# Fitting a minibinder to a Panacea domain

A surface that mixes greasy and charged side chains poses a double problem: a binder must cover the hydrocarbon without stranding a charge away from water or a partner. The site studied here was such a surface, on a bacterial antitoxin SocA-like Panacea domain-containing protein.

Target sequence: MIVPVDKIKAILLYISNNTNTKYLGKIKLMKLFYFLDFEYVKNYGIPVTFDTYYHLEKGPIPSYIMNLVNDINDDGQNEMLIDTVKFCKPPGTKRMVQTLPVRQFTKKDEEILLESELKILKDVCKRFYNTKTDEIVEISHKEAPWLETKDFQPIPYSLAGKMKNSKFTEEEIKISVNITS

Starting minibinder, 74 residues: MIDELIEKQRELGAPERMLNRLKEYYDEGDLDMLEIMFLYILIYLKADYKKKTGKDFPQEIVDELIKMYKEVIS

Co-folded model of the target and the binder:
């Protein structure tokens, strides 16, 4: 149901090359996926990743993608993402781990995404380029997907229909997501 | 208590690798990763129960686990 891992990698690579990595800890990274998916649902009636989102204190979190970025082997490396990003703690600070790209986003990576998907991804990265983790979390707390769900419960994509400027109703989104699942 | 939560999760079938990671986050005081790891264990337990029994994981047990988790972080 979730898209192939290569698509997740392309999105990760884009985000890490196109937001200020000073602020790009894992929590902000999860919020950027939330905004990508739910903004895409608002405009196109289906998500980009098809991950399952959950309601947490720090906002909506995509469960598969969360697991993927946290999958550290015995040597402390993320083997699945070694060609995409690395998670580094800045020296001499107690600040959060930063998500750093290992390479540039290329035309080959771009071909993995639809033009519409890349457009929303670009908009999300521009909007939140310098946004701190606490700020993006607070923005997510004011949106229907988080407000209409309870702690540790899944967040249906249909709740994008209650978000500001959605082009689709909840019922329309339920149908379109069910057909494409 | 973190140990009581961990023992309950173990009884329900959570892998030791996940429980050890949860304990590490708790011991480090990393509440953000603790919450995420608790969620991951909950997702695992629901999927494992569904795979083994064909039935949905009981909501009352989910509620109990969340209550225990909230006591741990209070």
């Amino acid at each position: 149901m979730i898209v192939p891992v290569d698509k997740i990698k392309a999105i990760l690579l884009y985000i890490s090359n196109n937001t200020n990595t000073k602020y790009l800890g894992k929590i902000k990274l999860m919020k950027l996926f939330y905004f990508l998916d739910f903004e895409y649902v608002k405009n196109y009636g289906i998500p980009v990743t098809f991950d399952t989102y959950y309601h947490l204190e720090k906002g909506p979190i995509p469960s598969y993608i969360m697991n993927l970025v946290n999958d550290i082997n015995d040597d402390g490396q993320n083997e699945m993402l070694i060609d995409t990003v690395k998670f580094c703690k800045p020296p001499g600070t107690k600040r959060m781990v930063q998500t750093l790209p290992v390479r540039q986003f290329t035309k080959k990576d771009e071909e993995i995404l639809l033009e519409s998907e890349l457009k929303i991804l670009k908009d999300v990265c521009k909007r939140f380029y310098n946004t701190k983790t606490d700020e993006i979390v607070e923005i997510s707390h004011k949106e229907a997907p988080w407000l209409e769900t309870k702690d540790f419960q899944p967040i249906p994509y249909s709740l994008a229909g209650k978000m500001k400027n959605s082009k689709f109703t909840e019922e329309e989104i339920k149908i379109s997501v069910n057909i494409t699942s | 208590m973190i140990d009581e939560l961990i023992e309950k999760q173990r009884e329900l079938g959570a892998p030791e690798r996940m429980l050890n990671r949860l304990k590490e986050y708790y011991d480090e005081g990393d509440l953000d990763m603790l919450e995420i790891m608790f969620l991951y264990i909950l997702i695992y337990l629901k999927a494992d129960y569904k795979k083994k029994t064909g039935k949905d994981f009981p909501q009352e047990i989910v509620d109990e686990l969340i209550k225990m988790y909230k006591e741990v972080i209070s």

The target offered nonpolar surface at I27, Y54, L56, I61, M66 and F152, alongside polar K26, E57, K58, N67, N70 and D151. The binder faced it mainly with helix 3, with further contacts from helix 4.

All structures and binding changes were computed by a predictive model, and none was measured. Each mutant was built on the best design so far, called the reference, and compared with it. Mutations always refer to the binder.

## 1. K8R and M33E

For the K8R/M33E mutant, predicted affinity rose relative to the starting design. On helix 3, M33 had grazed target N70, while E33 grazed both N70 and K26. A carboxylate plausibly suited these polar neighbors better than methionine, although no salt bridge appeared. Position 8, on helix 1, had no lasting target contact in either form, but its share could not be separated. Both mutations were carried forward.

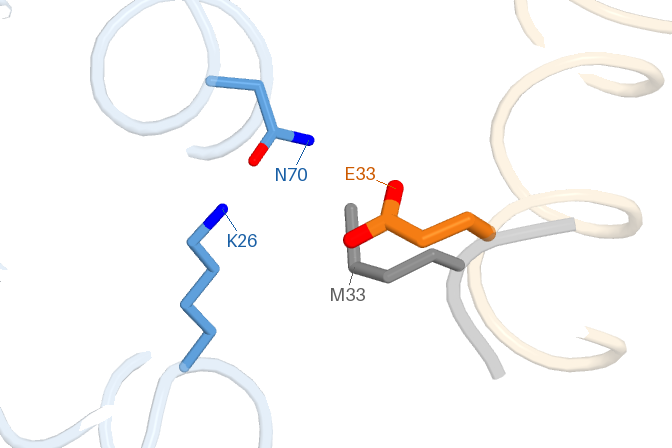
M33E beside target K26 and N70, with the old side chain gray, the new one orange and target residues blue. Dashes in these pictures mark polar contacts in a single prediction; only those that persist from model to model count as bonds in the text.

## 2. Y40F and I43K

The predicted effect of Y40F with I43K was neutral. Y40, on helix 3, had lain against target N67 and hydrogen-bonded to its backbone; F40 gave up that bond but reached both N67 and M66. K43 met target Y54 as isoleucine had, perhaps through its long hydrocarbon stem. Opposing effects could have cancelled, and the reference was unchanged.

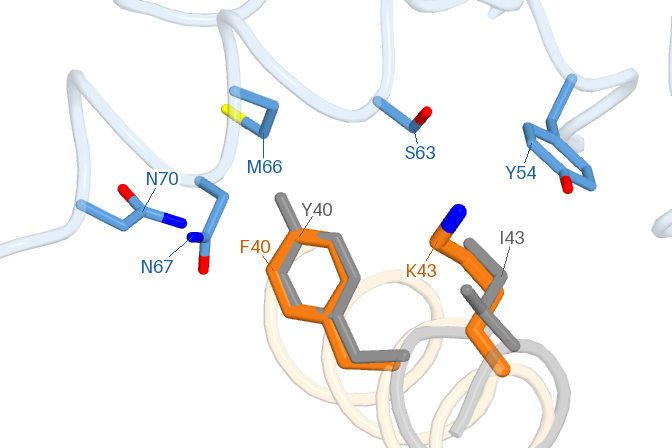
Y40F and I43K near target Y54, M66 and N67.

## 3. L39K and L42I

The L39K/L42I form was predicted to perform far worse than the reference. L39 had nestled among target Y54, L56 and F152, and L42 had leaned on F152. The mutant could not be placed reliably, so its contacts were unknown. Burying a lysine charge in that nonpolar cluster seemed the likelier problem.

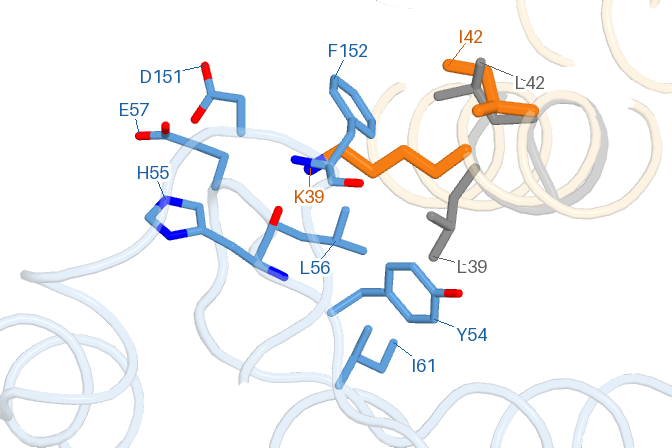
L39K and L42I overlaid on the earlier pose, near target Y54, L56 and F152.

## 4. D30E and D32Y

For D30E with D32Y, predicted affinity rose. Y32, on helix 3, kept the aspartate's contacts with target I27 and K58 but lost its salt bridge to K58. A ring may have covered the isoleucine and the lysine stem more fully. Loop residue 30 had no persistent contact before or after. Neither mutation was isolated, and both entered the reference.

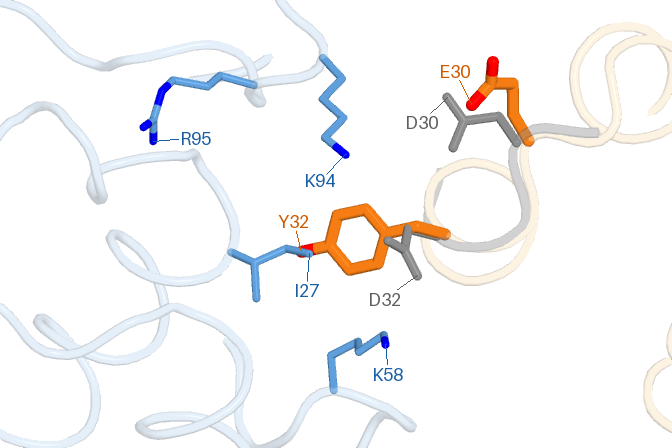
D32Y and D30E with target I27, K58, K94 and R95.

## 5. E35K and Q59K

The modelled effect of E35K with Q59K was strongly detrimental. Binder E35 had rested on target L56, E57 and F152 and hydrogen-bonded to the E57 backbone, despite the nearby like charge. K35 made salt bridges to E57 and D151 but lost the backbone bond, and binder K70 lost its own bridge to D151. Position 59, on helix 4, stayed out of contact. The new charge pairs apparently did not replace the interactions they displaced.

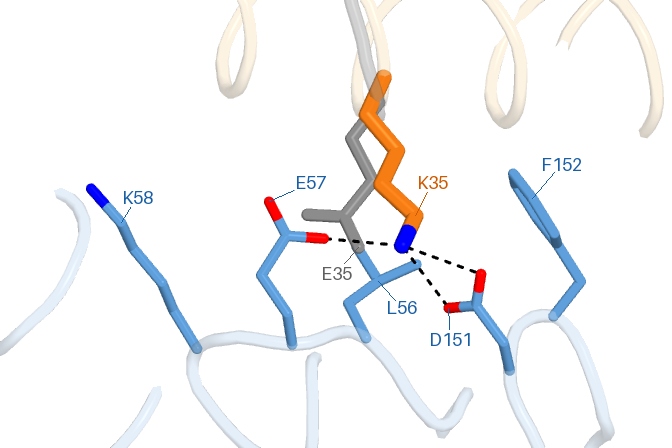
E35K among target L56, E57, D151 and F152.

## 6. I36R and L39V

The I36R/L39V form fared far worse than the reference in the prediction, and no dependable pose emerged. I36 had covered target M66, and L39 had filled the space by Y54, L56 and F152. Arginine brought charge to a nonpolar spot, while valine shortened a central side chain; either could have been responsible.

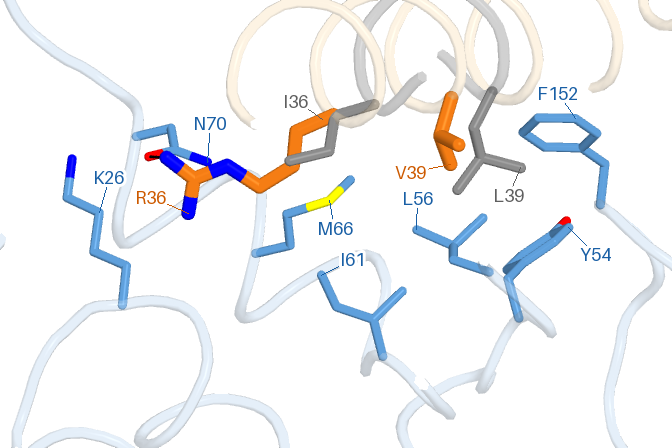
L39V and I36R near target Y54, L56, M66 and F152.

## 7. E35W and Y69I

For E35W with Y69I, expected affinity fell steeply, and the binder's position was uncertain. Tryptophan could not accept glutamate's hydrogen bond from the target E57 backbone. On helix 4, isoleucine replaced a ring that had lain against target F152. Both were plausible costs.

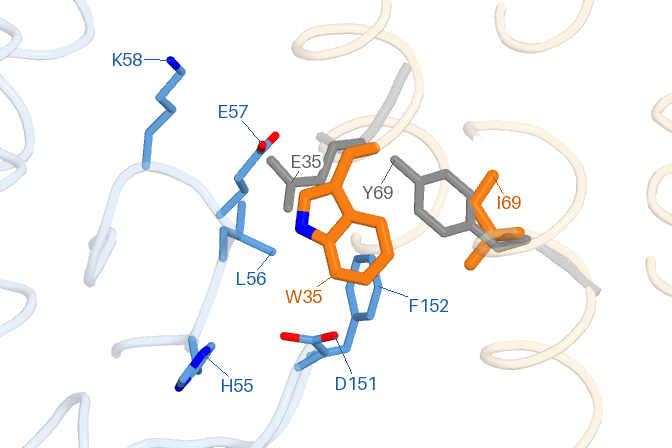
E35W and Y69I superimposed on the earlier pose, near target E57 and F152.

## 8. I36V and L42F

The computed effect of I36V with L42F was detrimental. V36 still met target M66, but F42 only brushed F152, where leucine had packed. Target M66 gained binder L39 as a neighbor and lost Y40. These conservative changes seemed to loosen the fit, and the larger ring brought no closer packing.

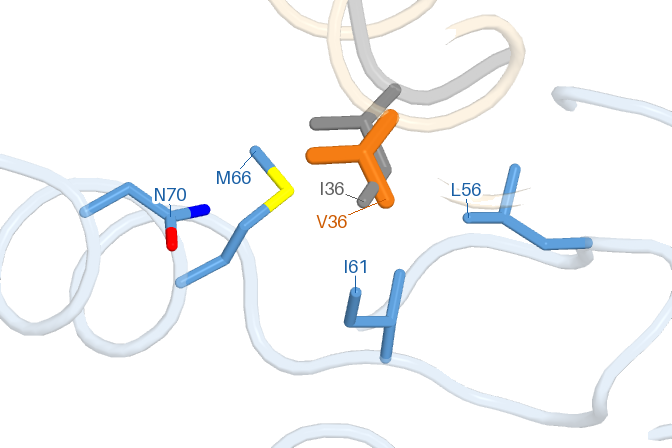
I36V near target L56, I61, M66 and N70.

## 9. E35L and L39M

The E35L/L39M form was predicted to do much worse than the reference. L35 retained contact with target E57 and F152 but lost L56 and the backbone hydrogen bond. M39 kept leucine's partners and added target M66, while binder L42 parted from F152. New contacts elsewhere did not compensate. Suspicion again fell on the missing hydrogen bond, although methionine was not cleared.

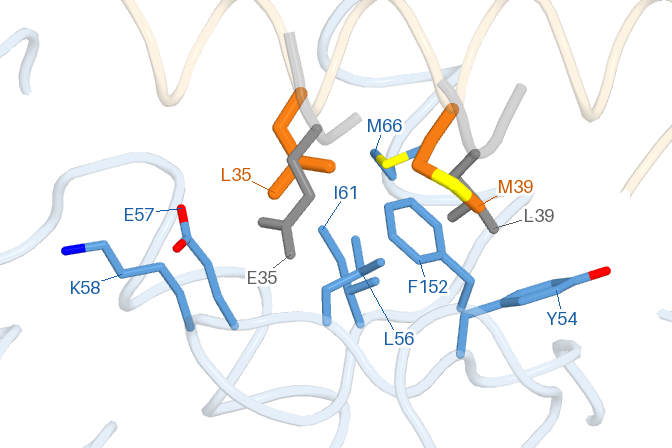
L39M and E35L among target Y54, L56, E57, M66 and F152.

## 10. E30D and Y40F

For E30D with Y40F, predicted affinity rose. F40 stayed against target M66 and N67 without tyrosine's backbone hydrogen bond, and the restored D30 made no lasting contact. The gains appeared nearby: binder E33 formed a salt bridge with target K26 and a hydrogen bond with N70, and I36 reached target I61. Removing the hydroxyl may have let helix 3 settle differently, although E30D could have contributed. This mutant became the reference.

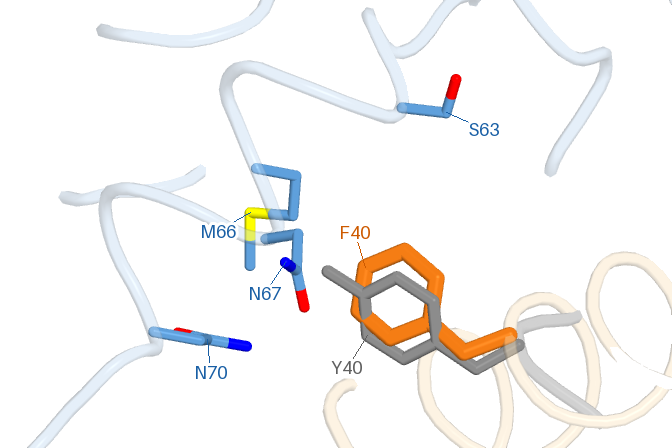
Y40F beside target S63, M66, N67 and N70.

## 11. Y32D and I43V

The predicted effect of Y32D with I43V was severely detrimental. D32 still touched target I27 and K58, and V43 still touched Y54, but binder E33 lost its links to K26 and N70. Smaller side chains at both ends of the helix's contact face may have seated it less well.

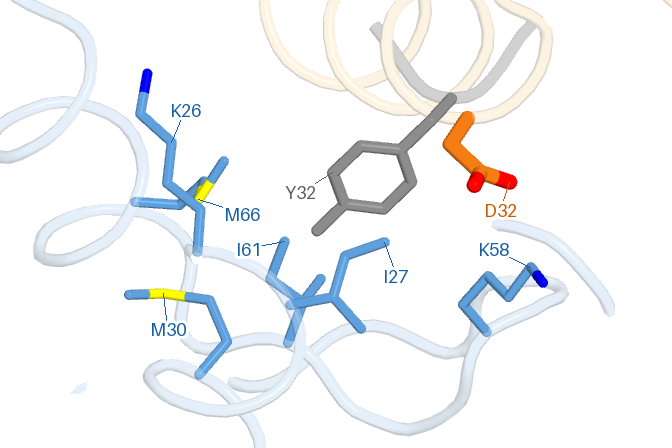
Y32D near target K26, I27 and K58.

## 12. Y32D and M37Q

The Y32D/M37Q form was predicted to perform on a par with the reference, which was retained. D32 lost target I27 but formed a salt bridge with K58. Position 37, on helix 3, had no regular contact either way. Aspartate was therefore tolerable at 32, which pointed to I43V, alone or in combination, as the trouble in mutant 11.

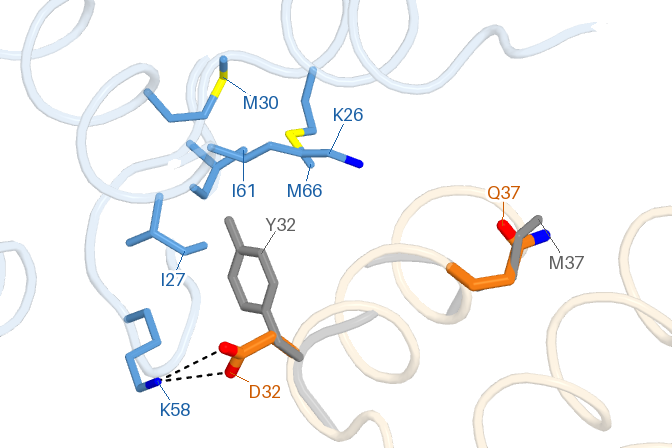
Y32D and M37Q, with target I27, K58 and M66.

## 13. E33I and L42R

For E33I with L42R, modelled affinity dropped sharply, and no trustworthy pose was found. Isoleucine could not reproduce E33's bonds to target K26 and N70. Arginine put a bulky cation where L42 had lightly touched target F152. The blame could not be divided.

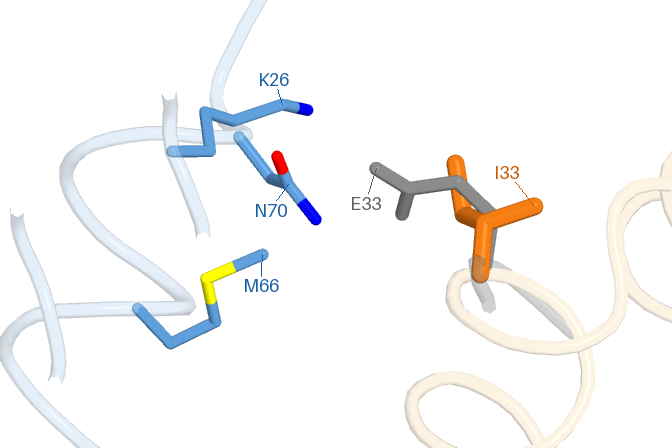
E33I overlaid on the earlier pose, beside target K26, M66 and N70.

## 14. E35Y and L39H

The computed effect of E35Y with L39H was strongly detrimental, and the binder shifted. Y35 left target E57 and F152 for I27 and K58, remaining on L56 and hydrogen-bonding to the K58 backbone. H39 kept only L56, and binder E33 lost its bond to target N70. Changing both central residues apparently removed what had held the helix in register.

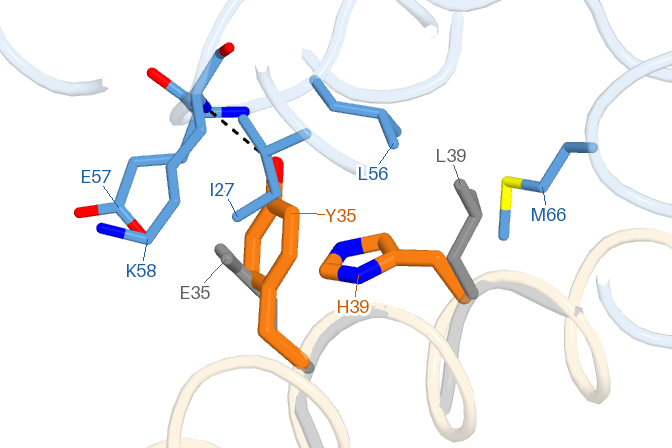
E35Y and L39H near target I27, L56, E57 and K58, with the old binder overlaid on the new pose.

## 15. F40K and I43L

The F40K/I43L form was expected to bind less well than the reference. K40 kept target M66 but lost N67, while L43 remained on Y54. Binder E33 lost its polar partners and I36 lost target I61, undoing the gains of mutant 10. A flexible lysine may have supported that arrangement less well than a ring.

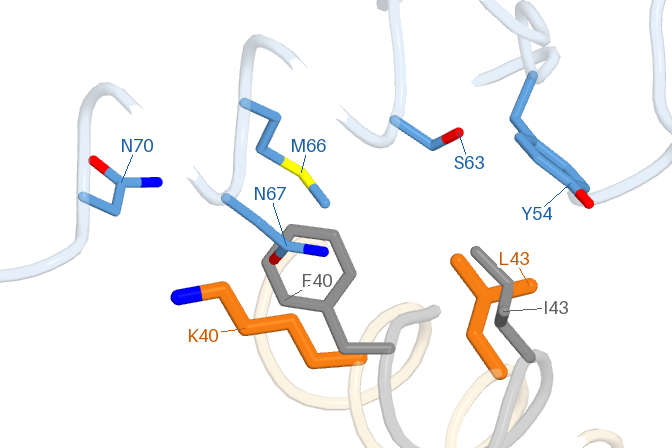
F40K and I43L near target Y54, M66 and N67.

## 16. Y32I and E33S

For Y32I with E33S, predicted affinity fell a long way. I32 preserved the contacts with target I27 and K58, but S33 held neither K26 nor N70, and binder I36 slipped off target I61. Serine, short and uncharged, was the likelier cause.

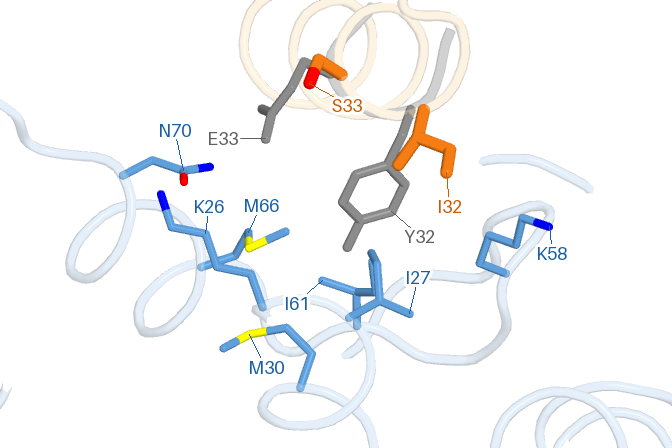
Y32I and E33S near target K26, I27, K58 and N70.

## 17. E33D and F40Y

The predicted effect of E33D with F40Y was detrimental. D33 kept the charge but lost both target K26 and N70, as might be expected of a side chain one methylene shorter. Y40 regained its hydrogen bond to the target N67 backbone and lost M66. Since E33 had also lacked its bonds when paired with Y40, either mutation could explain the result.

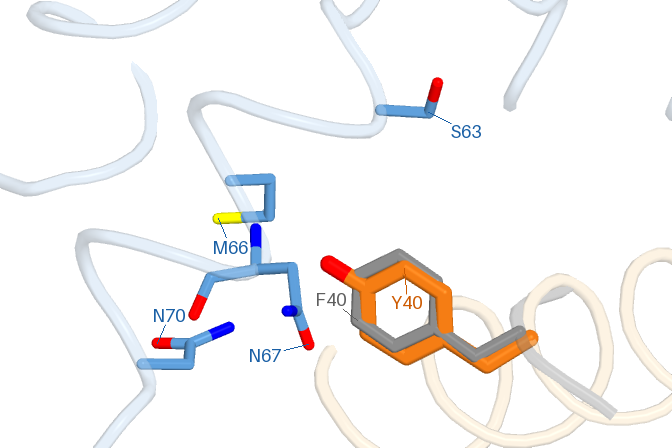
F40Y beside target S63, M66, N67 and N70.

## What this target wants from a binder

The best design was mutant 10, carrying K8R, D32Y, M33E and Y40F. Its interface was modelled with confidence, and its predicted binding was far better than at the start.

Final sequence: MIDELIERQRELGAPERMLNRLKEYYDEGDLYELEIMFLFILIYLKADYKKKTGKDFPQEIVDELIKMYKEVIS

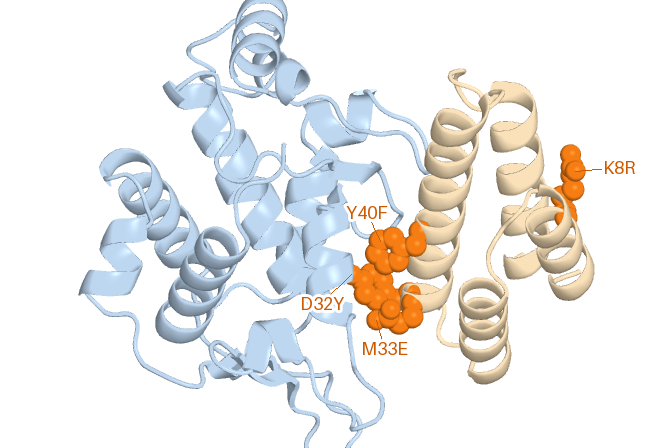
The final complex, with the target pale blue, the binder pale orange and side chains that differ from the start as orange spheres.

The predictions favored a nonpolar face on helix 3: L39 against target Y54, L56 and F152, I36 against I61 and M66, and F40 against M66 and N67. Position 43, on target Y54, seemed to need more reach than valine offered. Binder F38, I66 and Y69 surrounded target F152, and binder K70 paired with D151, though of these only Y69 was varied.

At the rim, they favored glutamate at 33, reaching target K26 and N70, and at 35, bonding to the E57 backbone despite the like charge. Position 32 accepted tyrosine or aspartate beside target K58.

Because mutations came in pairs, these assignments remained inferences. The changes to avoid were replacing E35 or L39, removing or shortening the acid at 33, and putting arginine at 36 or 42, since every such mutant was predicted to bind less well.